# Mutating a minibinder against a trehalose hydrolase

The starting design is an 80-residue minibinder with three helices and a short terminal strand. It sits against the strands and loops of a trehalose hydrolase from Lactobacillaceae, possibly a single domain of that enzyme.

Target: MVSKLFAYERYLENSDEKLLVFTNFYGKEHTVKLPEKYQGKEYQVLLNNYDAENGKLTDEITLAPYEALAIKIK

Starting design: QDVIDRLARFIAENVDGLEVSEAKIEILGRALRSAEAELEAALAEEEDEDRRATLRRQIQMVRIHTRVLNMNLSNARFFQ

Predicted starting complex, target first:
Amino acid sequence: MVSKLFAYERYLENSDEKLLVFTNFYGKEHTVKLPEKYQGKEYQVLLNNYDAENGKLTDEITLAPYEALAIKIK
Amino acid sequence: QDVIDRLARFIAENVDGLEVSEAKIEILGRALRSAEAELEAALAEEEDEDRRATLRRQIQMVRIHTRVLNMNLSNARFFQ
């Protein structure tokens, strides 16, 4: 079974800041459940092909069709 | 459609969970650039506005992924 929803984390050297990248490869809306360690963290949008705004992470994130969202968290 | 499916399959087969190894970053980057080129060629020939809008979203998605891969190198230097 091939997943069409992809998320990954990158580390910034000499910092506790992290990049989270979410990519929805589906032509419809999808929701990604987030690990508990990310819940409650405030994030800044770095790259997005929609109109995402800075905010705070909860237990999930919903991505529009073919949305890519790159955020920075601390 | 077929490009996005192949890209998603490639990523699922080459990325383990939320972690991407350095070796796989290079392979992923090449796959993303190839997918972008195919999508751009498809957009150049597509006349249906709904399909064009979908292709634009897909191209932007692929470009963002590519930028993130390049950003990791820049961000490491930026935060040093």

The binder's first helix covers target Phe6 and Phe25. Its third helix runs from target Tyr66 and Asn49 across to Val21 and Tyr8, and its terminal strand rests on target Leu12. Residues below belong to the binder unless marked as the target's.

All structures and effects on binding are a prediction model's plausible guesses, not measurements.

## Leu73Tyr and Phe78Trp

With tyrosine in place of Leu73 and tryptophan in place of Phe78, the complex is predicted to be tighter. Neither old residue has a steady partner. Tyr73 now packs against target Arg10, Tyr11, Leu12 and Leu19, its backbone hydrogen-bonding to that arginine, while Trp78 meets target Phe6 and Tyr8. Both rings plausibly bury more surface, but the pose also shifts, so credit cannot be divided. This variant becomes the working design.

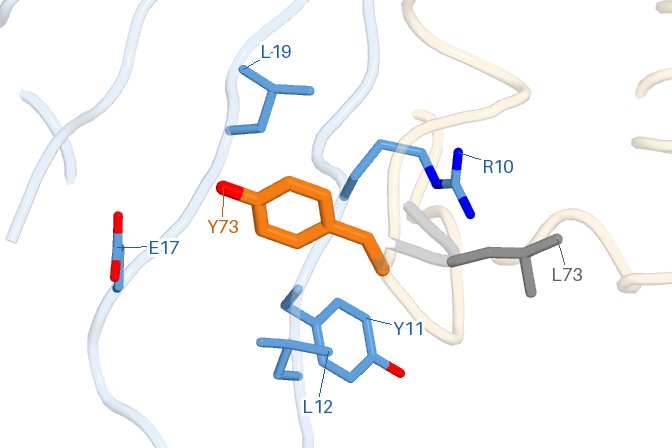
Tyrosine (orange) in place of Leu73 (gray, old binder overlaid on the new pose), with target Arg10, Tyr11, Leu12 and Leu19 (blue). Here and below, any dashes link polar atoms that lie close in one sampled model; only those that persist from model to model count as bonds in the text.

## Ile11Leu and Arg57His

Leucine in place of Ile11 and histidine in place of Arg57 are predicted to make the design bind worse. Leu11 keeps isoleucine's partners. His57 loses the side-chain hydrogen bond to the backbone of target Asn49, perhaps for lack of reach. Neither mutation is kept.

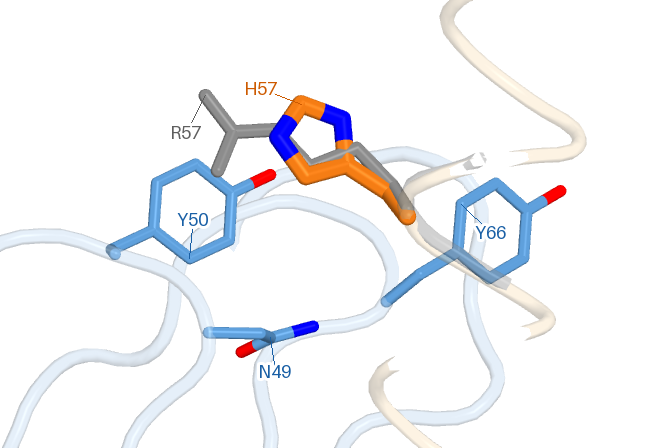
Histidine in place of Arg57, with target Asn49 and Tyr50.

## Gln58Val, Ile64Asn and Arg77Ser

The predicted effect of valine in place of Gln58, asparagine in place of Ile64 and serine in place of Arg77 is negative. Val58 cannot hydrogen-bond to target Tyr66, Asn64 trades packing around target Leu47 and Ala68 for a hydrogen bond, and Ser77 loses backbone pairing and a salt bridge with target Glu9. Any of these could matter, and all are discarded.

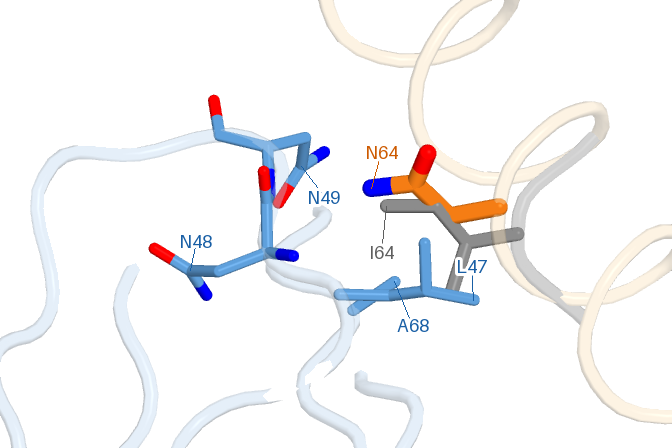
Asparagine in place of Ile64, with target Leu47, Asn48 and Ala68.

## Met61Tyr, His65Ile and Val68Asp

It would seem that tyrosine in place of Met61, isoleucine in place of His65 and aspartate in place of Val68 leave predicted affinity far lower. No reliable pose emerges, and the variant is dropped. A bulky ring near target Phe25, or a charge buried against target Val21, might be responsible.

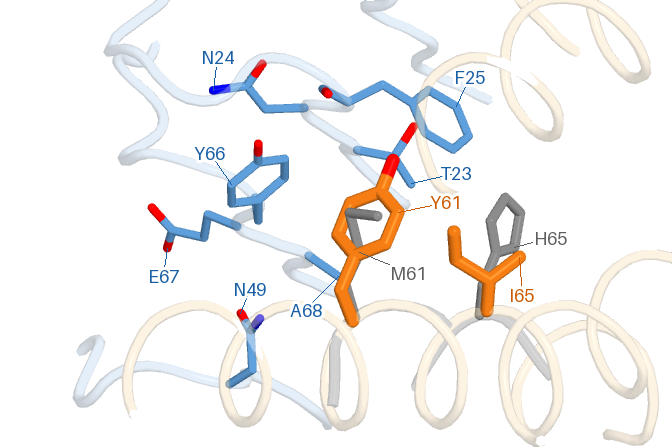
Tyrosine in place of Met61 and isoleucine in place of His65, with target Thr23, Phe25 and Tyr66.

## Gln58Leu, Tyr73Ile and Asn75Val

Given leucine in place of Gln58, isoleucine in place of Tyr73 and valine in place of Asn75, the design is expected to bind less strongly. The hydrogen bond to target Tyr66 disappears, as do the contacts of ring 73 and the strand's pairing with target Tyr11. The working design stands.

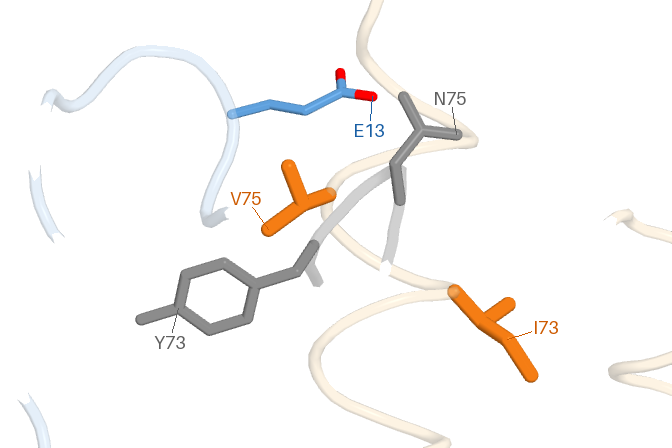
Isoleucine in place of Tyr73 and valine in place of Asn75, with target Glu13 and the old binder overlaid on the new pose.

## Arg57His and Asn75Asp

Histidine in place of Arg57 with aspartate in place of Asn75 is predicted to disfavor complex formation. His57 again misses the backbone of target Asn49, while Asp75 lets go of target Tyr11. Both are discarded, and the repeat casts suspicion on histidine without isolating it.

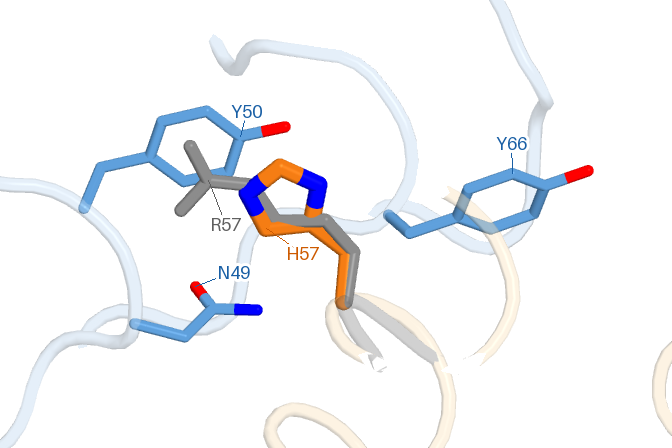
Histidine in place of Arg57, with target Asn49, Tyr50 and Tyr66.

## Leu28Val, Tyr73Phe and Gln80Met

With valine in place of Leu28, phenylalanine in place of Tyr73 and methionine in place of Gln80, the modelled complex is about as tight as before. Phe73 keeps tyrosine's contacts, suggesting that the ring matters more than its hydroxyl. Val28 stays off the target, and Met80 reaches target Val32. Nothing is carried forward.

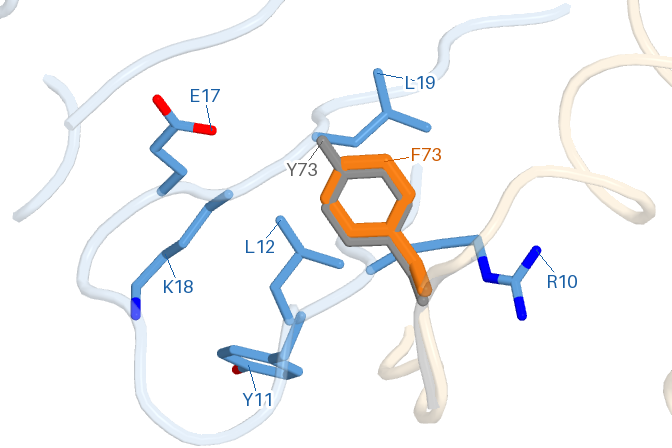
Phenylalanine in place of Tyr73, with target Arg10, Tyr11, Leu12 and Leu19.

## Arg57Lys and Leu69Met

Lysine in place of Arg57 and methionine in place of Leu69 make little difference to predicted binding. Long and flexible like arginine, lysine preserves the bond to target Asn49 that histidine loses. Met69 touches target Tyr8. The working design is unchanged.

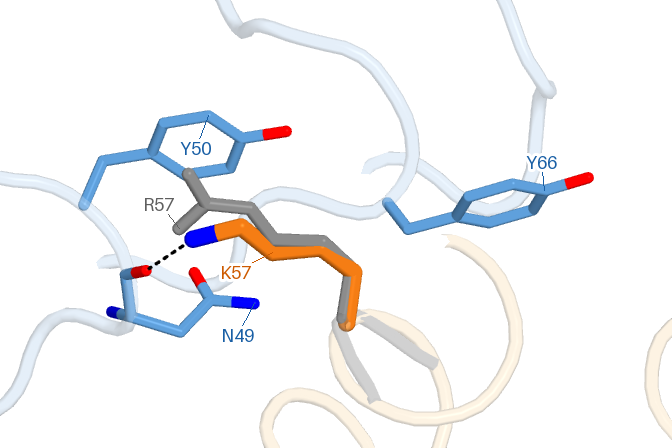
Lysine in place of Arg57, with target Asn49 and Tyr50.

## Arg57Gln, Met61Leu and Ile64Pro

The computed effect of glutamine in place of Arg57, leucine in place of Met61 and proline in place of Ile64 is strongly negative. The binder cannot be placed with confidence, and the variant is dropped. Proline lacks a backbone amide hydrogen and may disrupt the third helix.

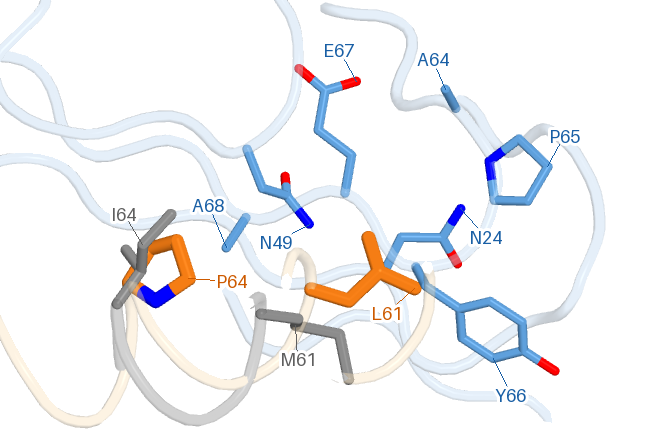
Leucine in place of Met61 and proline in place of Ile64, overlaid on the earlier pose, with target Asn49, Tyr66 and Ala68.

## Leu7Met, Glu19Asp and Tyr73Asn

Methionine in place of Leu7, aspartate in place of Glu19 and asparagine in place of Tyr73 appear to leave predicted affinity far lower. Met7 still meets target Phe25, though Ile11 no longer does, and position 19 has little contact to lose. Asn73 retains only target Arg10, again suggesting that the ring matters. None is kept.

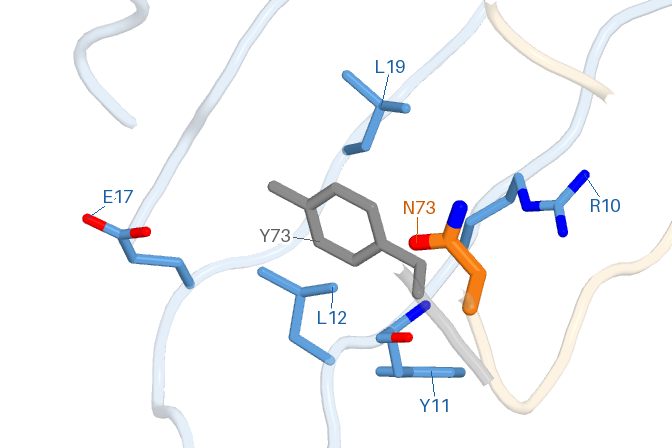
Asparagine in place of Tyr73, with target Arg10, Tyr11 and Leu19.

## Ala8Ile and Met61Gln

Given isoleucine in place of Ala8 and glutamine in place of Met61, the design is expected to bind far less strongly. Yet Ile8 gains target Val2, Lys4 and Phe6, and Gln61 adds hydrogen bonds to the target's backbone. Burying a polar amide may cost more than those bonds repay, or Ile8 may crowd its neighbors, since Ile11 loses target Phe25. The variant is discarded.

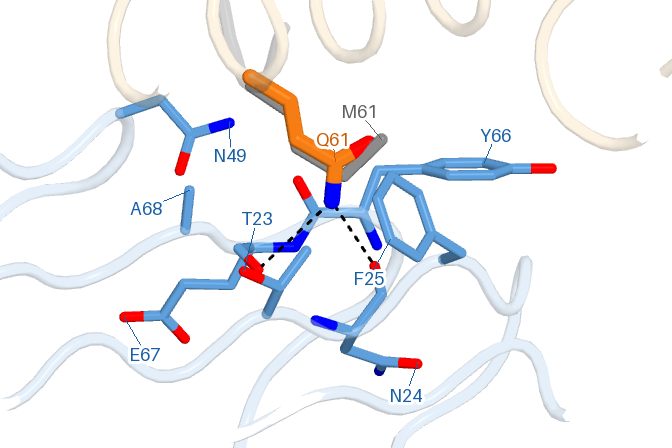
Glutamine in place of Met61, with target Asn24, Phe25, Tyr66 and Glu67.

## His65Met, Ser74Thr and Asn75Gly

Methionine in place of His65, threonine in place of Ser74 and glycine in place of Asn75 are predicted to favor complex formation. Position 65 leaves target Tyr8 for target Thr23 and Phe25, a patch that plausibly suits a flexible, nonpolar chain. Thr74 keeps its backbone pairing with target Tyr11, whereas Gly75 loses its own. All three enter the working design.

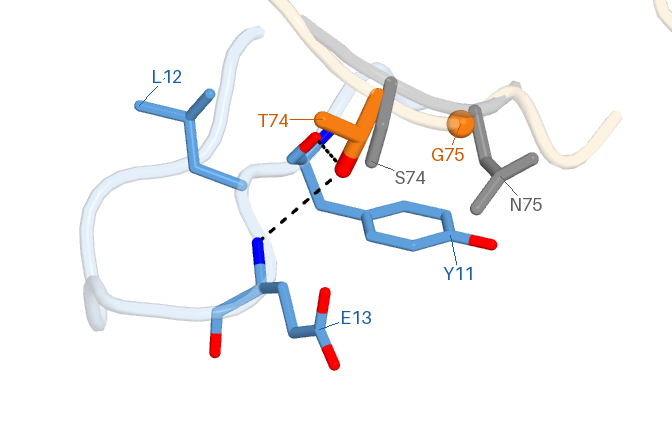
Threonine in place of Ser74 and glycine in place of Asn75, with target Tyr11, Leu12 and Glu13.

## Ile4Val, Ile11Ala and Leu69Tyr

With valine in place of Ile4, alanine in place of Ile11 and tyrosine in place of Leu69, the modelled complex is looser. Val4 loses target Tyr66 and Ala11 loses target Phe25, while Tyr69 only grazes the surface. Shorter chains probably cover these rings less well. The working design stands.

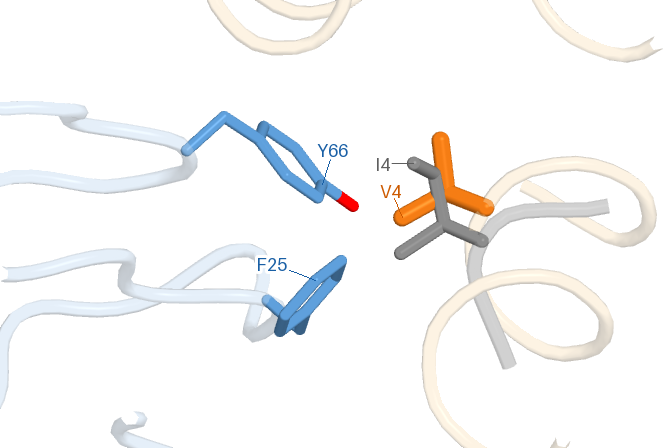
Valine in place of Ile4, with target Phe25 and Tyr66.

## Met61Lys and Phe79Leu

Lysine in place of Met61 and leucine in place of Phe79 make predicted binding far worse. Lys61 keeps target Phe25, Tyr66 and Ala68 as neighbors, but presumably pays for burying a charge among them. Although Leu79 gains backbone pairing with target Ala7, neither is kept.

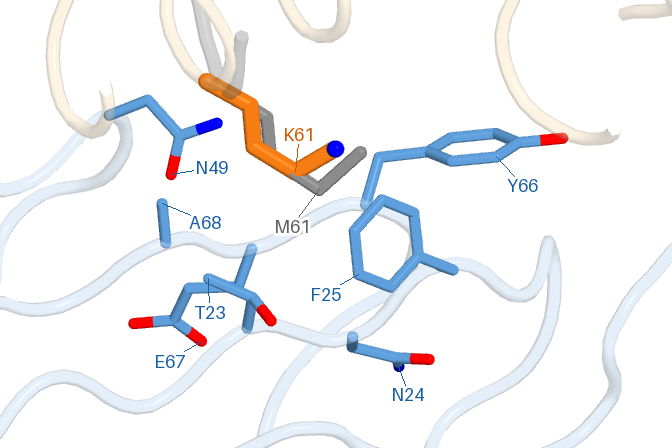
Lysine in place of Met61, with target Phe25, Tyr66 and Ala68.

## Val15Lys, Ile25Arg and Arg77Tyr

The predicted effect of lysine in place of Val15, arginine in place of Ile25 and tyrosine in place of Arg77 is positive. Arg77 by now only brushes the target, whereas Tyr77 lies against target Glu9 and pairs with its backbone. Lys15 and Arg25 have no steady target partners, so contacts cannot explain any contribution from them. This becomes the working design.

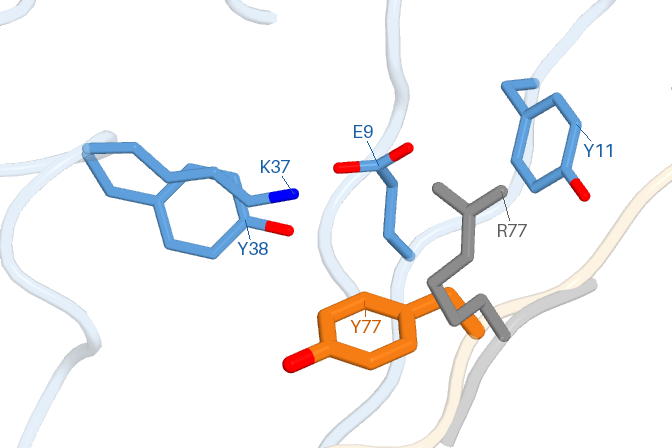
Tyrosine in place of Arg77, with target Glu9, Tyr11 and Lys37.

## Ala8Val and Thr54Gln

It would seem that valine in place of Ala8 and glutamine in place of Thr54 leave predicted affinity about where it was. Position 8 still meets target Lys4, Phe6 and Phe25, and position 54 target Tyr66. The extra bulk seems tolerated but is not adopted.

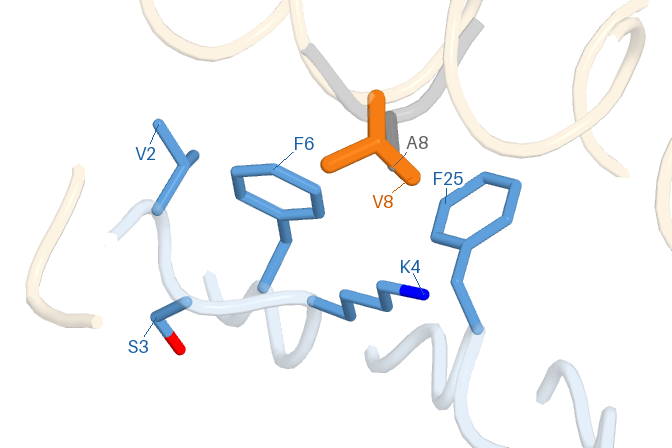
Valine in place of Ala8, with target Lys4, Phe6 and Phe25.

## Gln58Glu, Gln60Val and Ala76Arg

Given glutamate in place of Gln58, valine in place of Gln60 and arginine in place of Ala76, the design is expected to bind less strongly. Val60 still touches target Asn49, but Glu58 loses the hydrogen bond to target Tyr66, and Arg76 may repel nearby target Arg10. The variant is dropped.

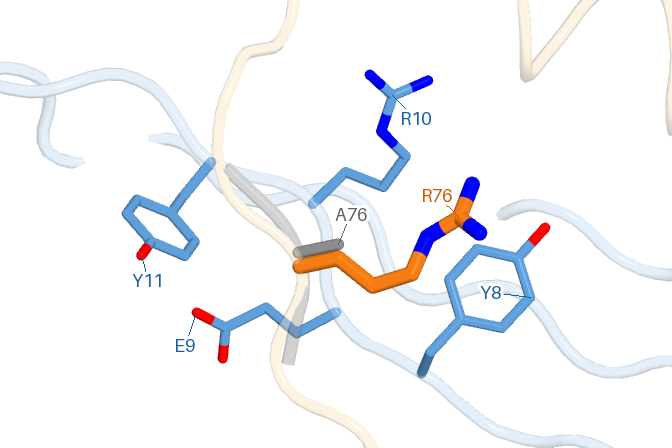
Arginine in place of Ala76, with target Tyr8 and Arg10.

## Met65Leu, Tyr77Arg and Gln80Ile

Leucine in place of Met65, arginine in place of Tyr77 and isoleucine in place of Gln80 are predicted to disfavor complex formation. Positions 65 and 80 keep their partners, while Arg77 forms a salt bridge with target Glu9 but approaches the like charge of target Lys37. The contacts offer no clear explanation. None is kept.

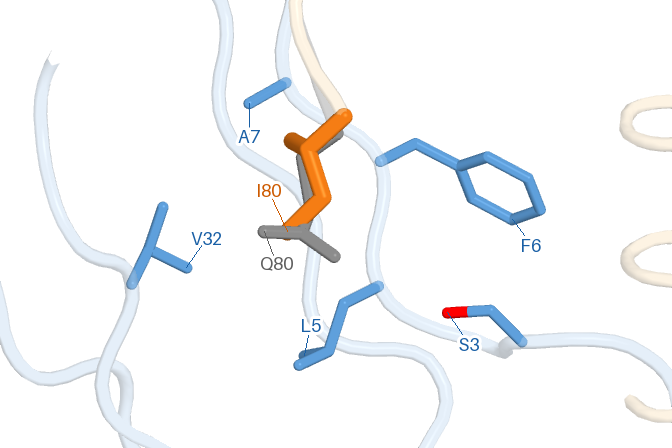
Isoleucine in place of Gln80, with target Leu5, Phe6, Ala7 and Val32.

## Gln1Ser, Tyr77Arg and Gln80Asn

With serine in place of Gln1, arginine in place of Tyr77 and asparagine in place of Gln80, the complex is predicted to be about equally tight. Ser1 loses a hydrogen bond to target Tyr66, and Asn80 bonds to the backbone of target Leu5 and Ala7. Arg77 again pairs with target Glu9 near positive charges, so arginine alone may not explain the preceding loss. The working design stays.

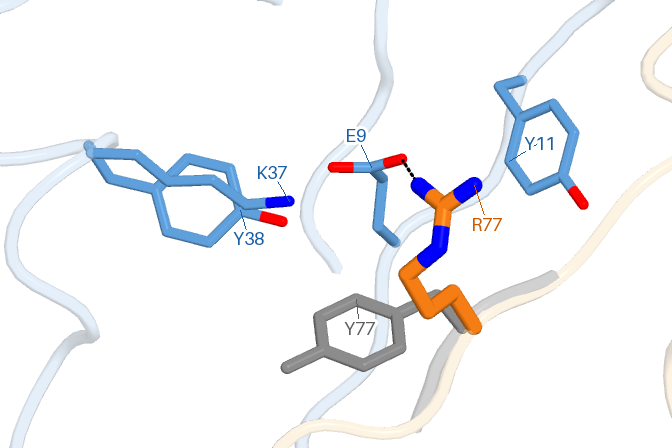
Arginine in place of Tyr77, with target Glu9, Tyr11 and Lys37.

## What this target wants

The best design overall: QDVIDRLARFIAENKDGLEVSEAKREILGRALRSAEAELEAALAEEEDEDRRATLRRQIQMVRIMTRVLNMNYTGAYWFQ

It carries Lys15, Arg25, Met65, Tyr73, Thr74, Gly75, Tyr77 and Trp78, and is predicted to bind far better than the start, through a confidently modelled interface.

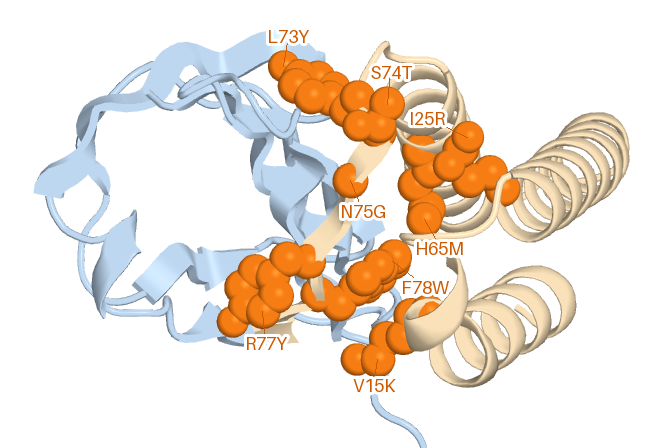
The final complex, with the target pale blue, the binder pale orange and side chains that differ from the start as orange spheres.

Because mutations always come in groups, single-position preferences are inferences. The predictions favor nonpolar cover for target Phe6, Phe25 and their surroundings, from Ile4, Leu7, Ile11, Met61 and Met65, with Ile64 and Val68 extending it toward target Leu47 and Val21. At the edge they favor arginine or lysine at 57 and glutamine at 58, hydrogen-bonding to target Asn49 and Tyr66 respectively.

They also favor an aromatic ring at 73, accompanied by Trp78 and a terminal strand that pairs with the backbone of target Ala7, Glu9 and Tyr11. Position 77 appears to accept tyrosine or arginine.

The predictions argue against replacing Met61, since every variant that does so fares far worse. They also discourage proline or buried charge in the third helix, smaller side chains at 4 and 11, and a positive charge at 76 beside target Arg10.